User: The target is a tail protein from a viral metagenome: MGKINVAHPDLVGGAVTALHSHAGGGGGLVSYYAESPGDDSSNSTSWQTKLSLLVEEAGDYLVQWTYELRGSSTTYHRRSRVVHASFGETELANAQMEPRDNAPVEWMACSGFRKVALAVNDTIRIDYCSENATGTAYIRYAAICIIKL

The starting antibody Fv, numbered sequentially along each chain, is: VH: EVQLQESGPSLVKPSQTLSLTCSVTGDSVSKGLWSWIRKFPGNKLEYMGYILFYGYTYYHPSLKSRISITRDTSKNQHYLQLSSVTTEDTATYYCANNGLLYWGEGTLVTVSA VL: DIVLTQSPATLSVTPGDSVSLSCRASQSIGSYLHWYQQKSHESPRLLIKYASELLSGIPSRFSGSGSGTDFTLSINSVETEDFGMYFCQQSGALPLTFGGGTKLEIK

Advisor: All structures and effects on binding here are model predictions, with no experiment behind them.

User: What does VH Y54M with VL Y32L/H34M do?

Advisor: The starting design has no reliable pose, so its contacts are unknown. The variant scores below it and cannot be placed reliably either, leaving no structural explanation. The start remains the reference, the best design so far.

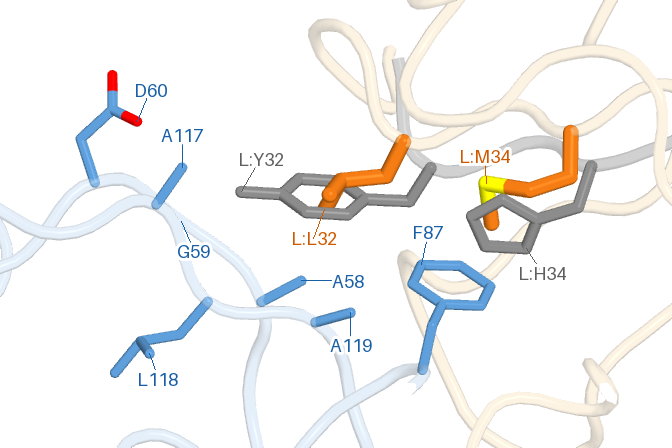
VL Y32L/H34M near target A58, F87 and L118, with old side chains gray, new ones orange and target residues blue. In every panel, a dashed line is a polar contact in that particular model; the description keeps to bonds found in a majority of the models.

User: And VL L94R?

Advisor: The contacts of L94, in CDR-L3, are likewise unknown. This variant comes out ahead in the prediction and becomes the reference. R94 rests against target V120, and its long side chain may help settle the loop there.

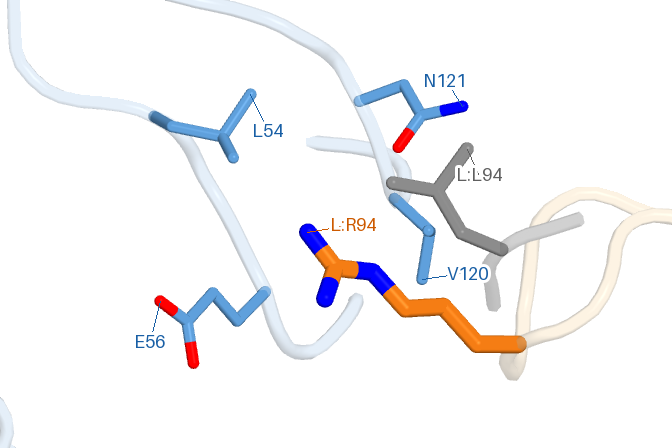
VL L94R with target L54, E56, V120 and N121.

User: What about VH Y56R/N98Q?

Advisor: Y56 in CDR-H2 grazes target L54, while N98 in CDR-H3 hydrogen-bonds to the backbone of target A85 and S86. The variant far outperforms the reference in silico, and both mutations are kept. R56 lies against target H8, and VH Y54 leaves target P9. Q98 bonds to target T123 and the backbone of A85 and N121. The longer amide plausibly bridges the two strands, though this pair cannot apportion the credit.

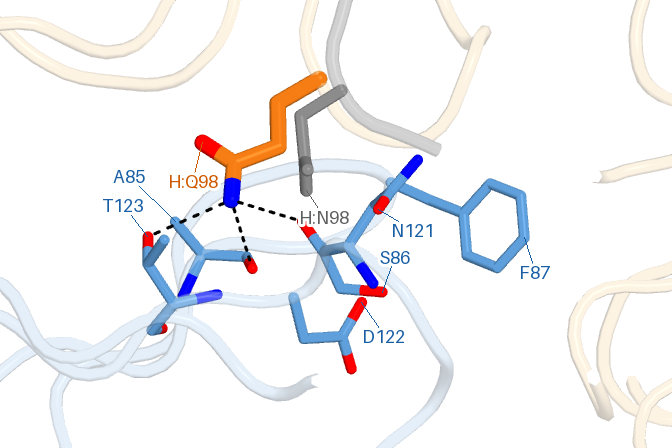
VH N98Q with target A85, S86, N121 and T123.

User: How does VH R56E with VL G92A/R94N fare?

Advisor: In the reference, VH R56 contacts target H8, VL G92 skims target A58 and V120, and VL R94 forms a salt bridge with target E56. The variant scores above the reference and replaces it. VL N94 hydrogen-bonds to target N121, VH E56 and VL A92 make only glancing contacts, and VL L96 eases off target V120. The new bond may offset the lost salt bridge, but no mutation is isolated.

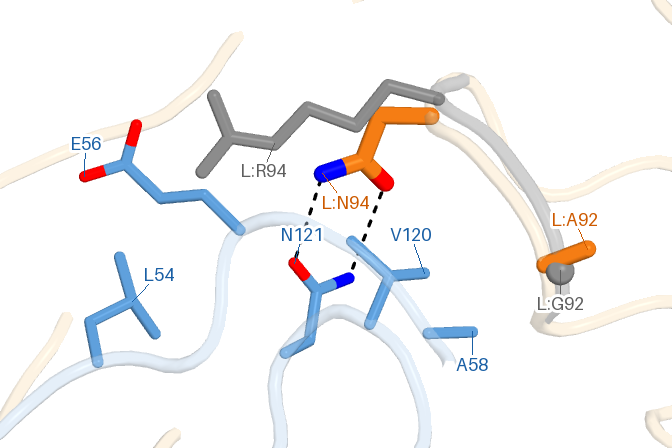
VL G92A/R94N with target E56, A58, V120 and N121.

User: What happens with VH Y50I/L101E?

Advisor: Y50 sits against target N121, and L101 against target F87. This comes out far behind in the prediction. Both contacts persist, and E101 bonds to the backbone of target G88, but VH L33 shifts from target N121 to T123 and VH Q98 loses its bond to N121. A carboxylate beside a hydrophobic ring may be costly, as may these shifts.

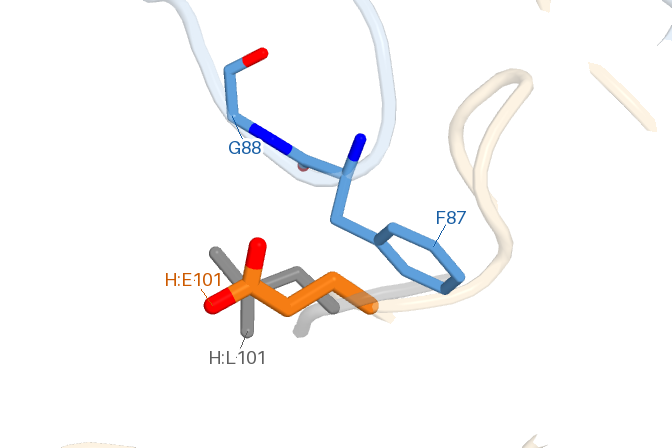
VH L101E with target F87 and G88.

User: And VH Y50F/Q98R?

Advisor: Y50 contacts target N121, and Q98 links target A85, N121 and T123. The pair underperforms in silico. F50 adds contact with target L54. R98 keeps the bonds to N121 and T123 but not A85, and VH L101 leaves target F87. Arginine may be too long for the same bridge, although F50 could contribute.

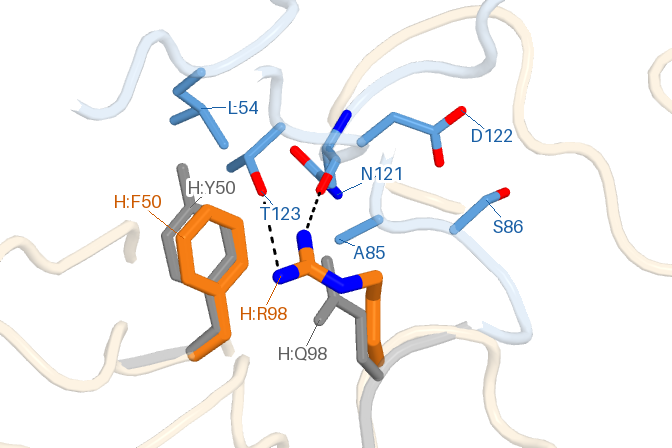
VH Y50F/Q98R with target L54, A85, N121 and T123, the old binder overlaid on the new pose.

User: What about VH F53S/Q98L with VL A93Y?

Advisor: VH F53 lies on target T49 and S52, VH Q98 makes its bridge, and VL A93 brushes target V120. The variant scores far below the reference. S53 has no stable contact, L98 touches target A85 without hydrogen bonds, and Y93 stays peripheral. Losing aromatic packing and polar bonds together is the likely cause.

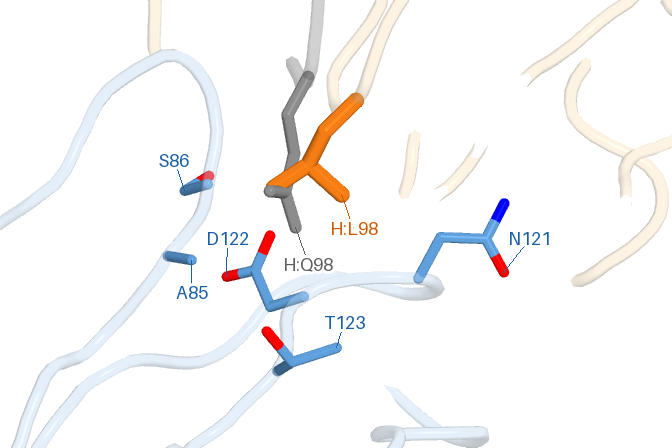
VH Q98L with target A85, N121 and T123.

User: What does VH Y50K do alone?

Advisor: The tyrosine rests on target N121. The prediction puts the variant about level with the reference, which stays. K50 both contacts and hydrogen-bonds to N121, and VH Y47 bonds there too, but VL N94 loses its bond and VH L101 leaves target F87. Gains and losses seem to cancel.

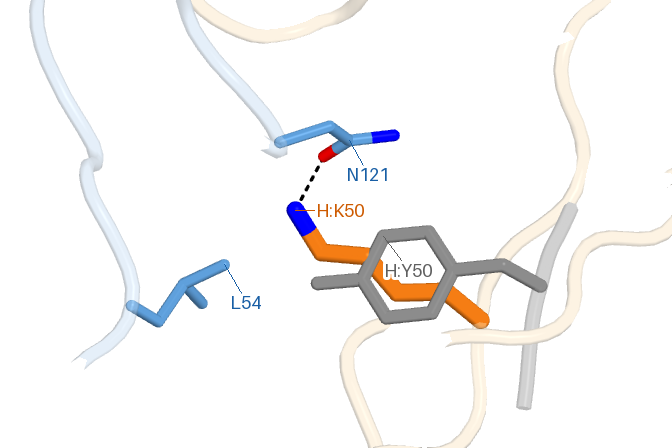
VH Y50K with target L54 and N121.

User: How about VH G99T with VL Y32D?

Advisor: VH G99 lightly touches target S86 and F87. VL Y32 nestles against target A58, G59, L118 and A119, bonding to the backbone of G59 and L118. The variant falls far behind in the prediction and has no dependable pose. Aspartate probably cannot replace the ring's surface and reach, and threonine may also strain CDR-H3.

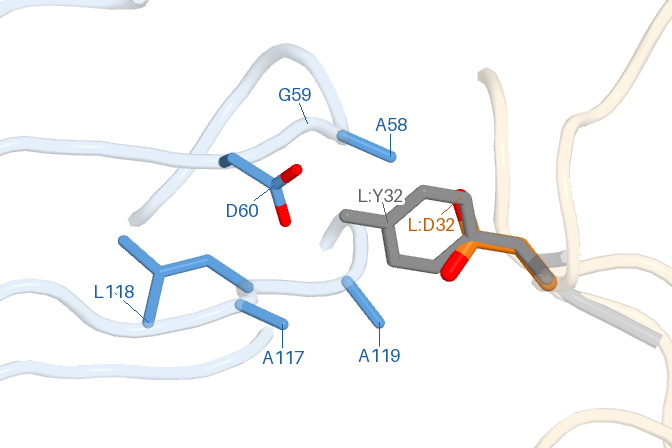
VL Y32D with target A58, G59, L118 and A119.

User: And VH L33E?

Advisor: L33, in CDR-H1, presses against target N121. This single mutation underperforms by a wide margin in silico. E33 hardly reaches N121, suggesting that nonpolar packing is lost and a charge is left without a partner.

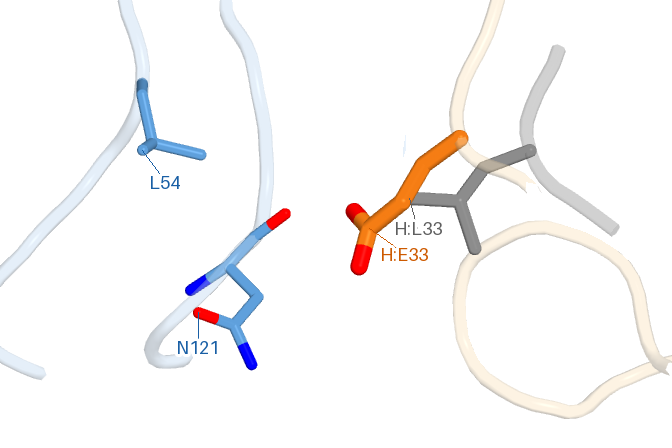
VH L33E with target L54 and N121.

User: What about the reversion VH Q98N?

Advisor: Q98 bonds to target A85, N121 and T123. Reverting it scores below the reference. N98 bonds only to the backbone of target A85 and S86. The amide is the same, so glutamine's advantage probably lies in the reach of its extra methylene.

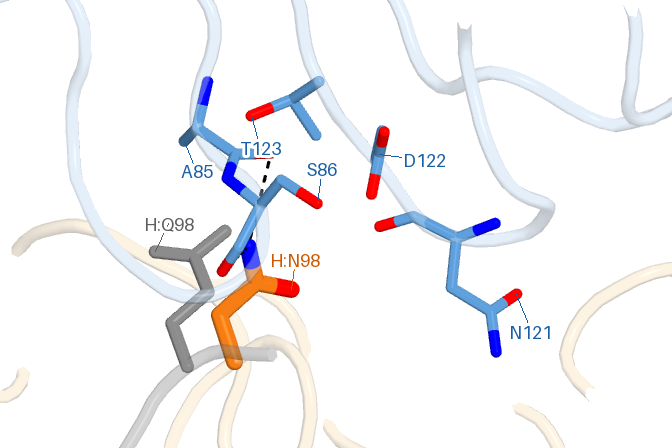
VH Q98N with target A85, S86, N121 and T123.

User: How does VH G99L with VL Y32N do?

Advisor: VH G99 skirts target S86 and F87, while VL Y32 holds the target backbone at G59 and L118. The variant scores far below the reference, and its placement is uncertain. Removing the tyrosine may cost an anchor, or leucine may crowd a spot suited to glycine; the two cannot be separated.

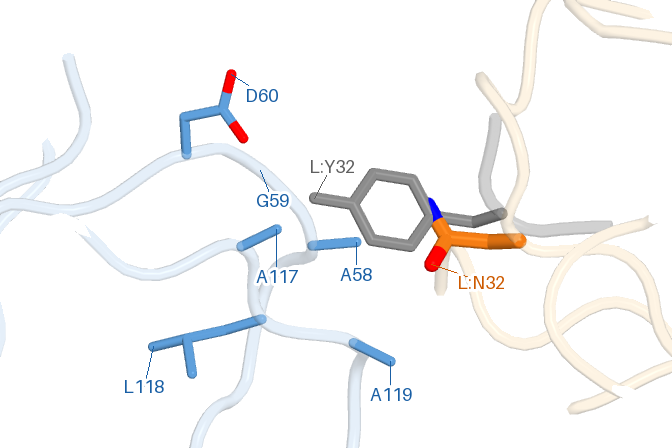
VL Y32N with target A58, G59, L118 and A119.

User: And VL Y50R/S91L/L96D?

Advisor: VL Y50 bonds to target S86 and leans on F87, S91 shares a backbone hydrogen bond with target V120, and L96 grazes target V120 and N121. In silico, the variant underperforms heavily. R50 loses the bond and most of the packing, L91 keeps its backbone bond and adds contact with target F87, A119 and V120, and D96 remains marginal. The lost ring or the new charges may outweigh the added packing.

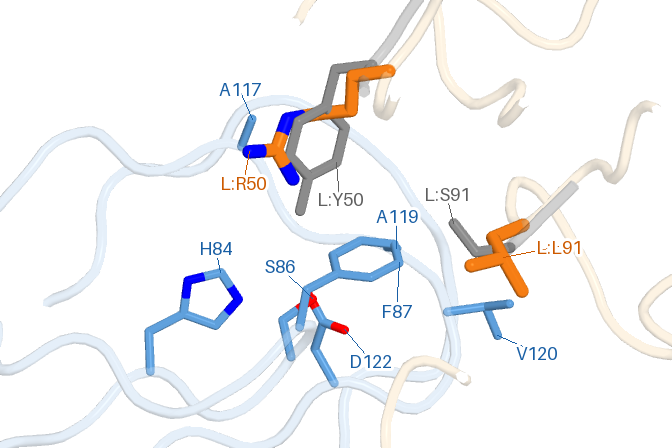
VL Y50R/S91L with target S86, F87, A119 and V120.

User: What does VL S91D do?

Advisor: S91 bonds backbone to backbone with target V120. The variant scores about the same, so the reference stands. D91 keeps that bond and touches target A119. A main-chain bond presumably depends little on the side chain.

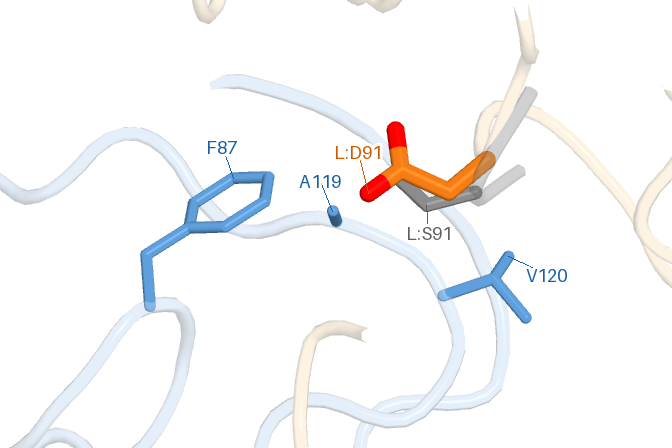
VL S91D with target F87, A119 and V120.

User: And VH Y54Q?

Advisor: Y54 only brushes target S52. The variant comes out behind in the prediction. Q54 touches S52 just as lightly, so the contacts do not explain the drop.

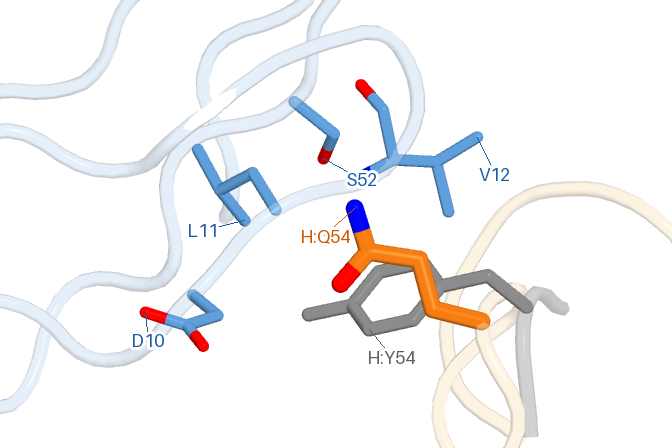
VH Y54Q with target D10, L11, V12 and S52.

User: What about VH Y50T/E56W?

Advisor: VH Y50 lies against target N121, and VH E56 skims target L54. The pair scores below the reference. T50 scarcely reaches N121, W56 settles on target V6, and VH K31 moves away from the like charge of target R81. The lost packing may outweigh these changes, though neither mutation is tested alone.

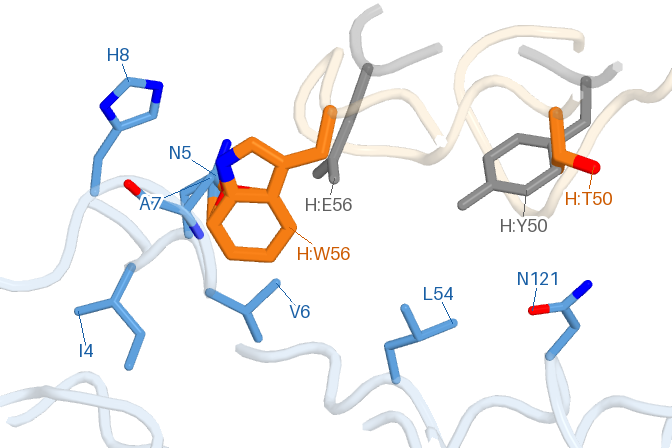
VH Y50T/E56W with target V6, L54 and N121.

User: Which design is best overall?

Advisor: The one carrying VH Y56E/N98Q and VL G92A/L94N, which comes out far ahead of the start in the prediction and has a confidently modelled interface: VH: EVQLQESGPSLVKPSQTLSLTCSVTGDSVSKGLWSWIRKFPGNKLEYMGYILFYGETYYHPSLKSRISITRDTSKNQHYLQLSSVTTEDTATYYCANQGLLYWGEGTLVTVSA VL: DIVLTQSPATLSVTPGDSVSLSCRASQSIGSYLHWYQQKSHESPRLLIKYASELLSGIPSRFSGSGSGTDFTLSINSVETEDFGMYFCQQSAANPLTFGGGTKLEIK

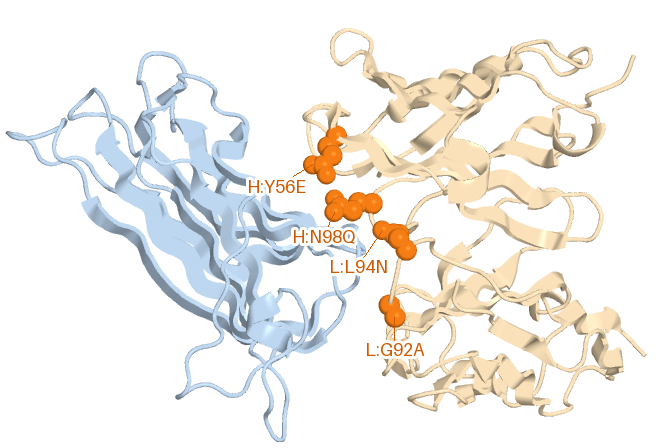
The whole final complex, with the target pale blue, the binder pale orange and side chains that differ from the start as orange spheres.

User: What does this target want from a binder?

Advisor: The predictions favor packing and neutral hydrogen-bonding groups around target N121. Single mutations give the clearest support to nonpolar leucine at VH 33 and to glutamine at VH 98, long enough to link target A85, N121 and T123. VL N94 adds a bond, and VH 50 accepts tyrosine or lysine, both of which reach N121.

They also favor hydrophobic surface around target F87, supplied by VH L101 and VL H34, L46, K49 and Y50, along with aromatic rings at VL Y32, against target G59 and L118, and VH F53, against target T49 and S52. That evidence comes from modelled contacts and combined mutations, so it is less certain. VL 91 bonds through its backbone and tolerates aspartate, while VH 54 prefers tyrosine to glutamine for unclear reasons.

The predictions argue against glutamate at VH 33 and a shorter amide at VH 98. More tentatively, they disfavor new charges at VH 101 or VL 50 beside target F87, and they consistently penalize replacing VL Y32 while enlarging VH G99.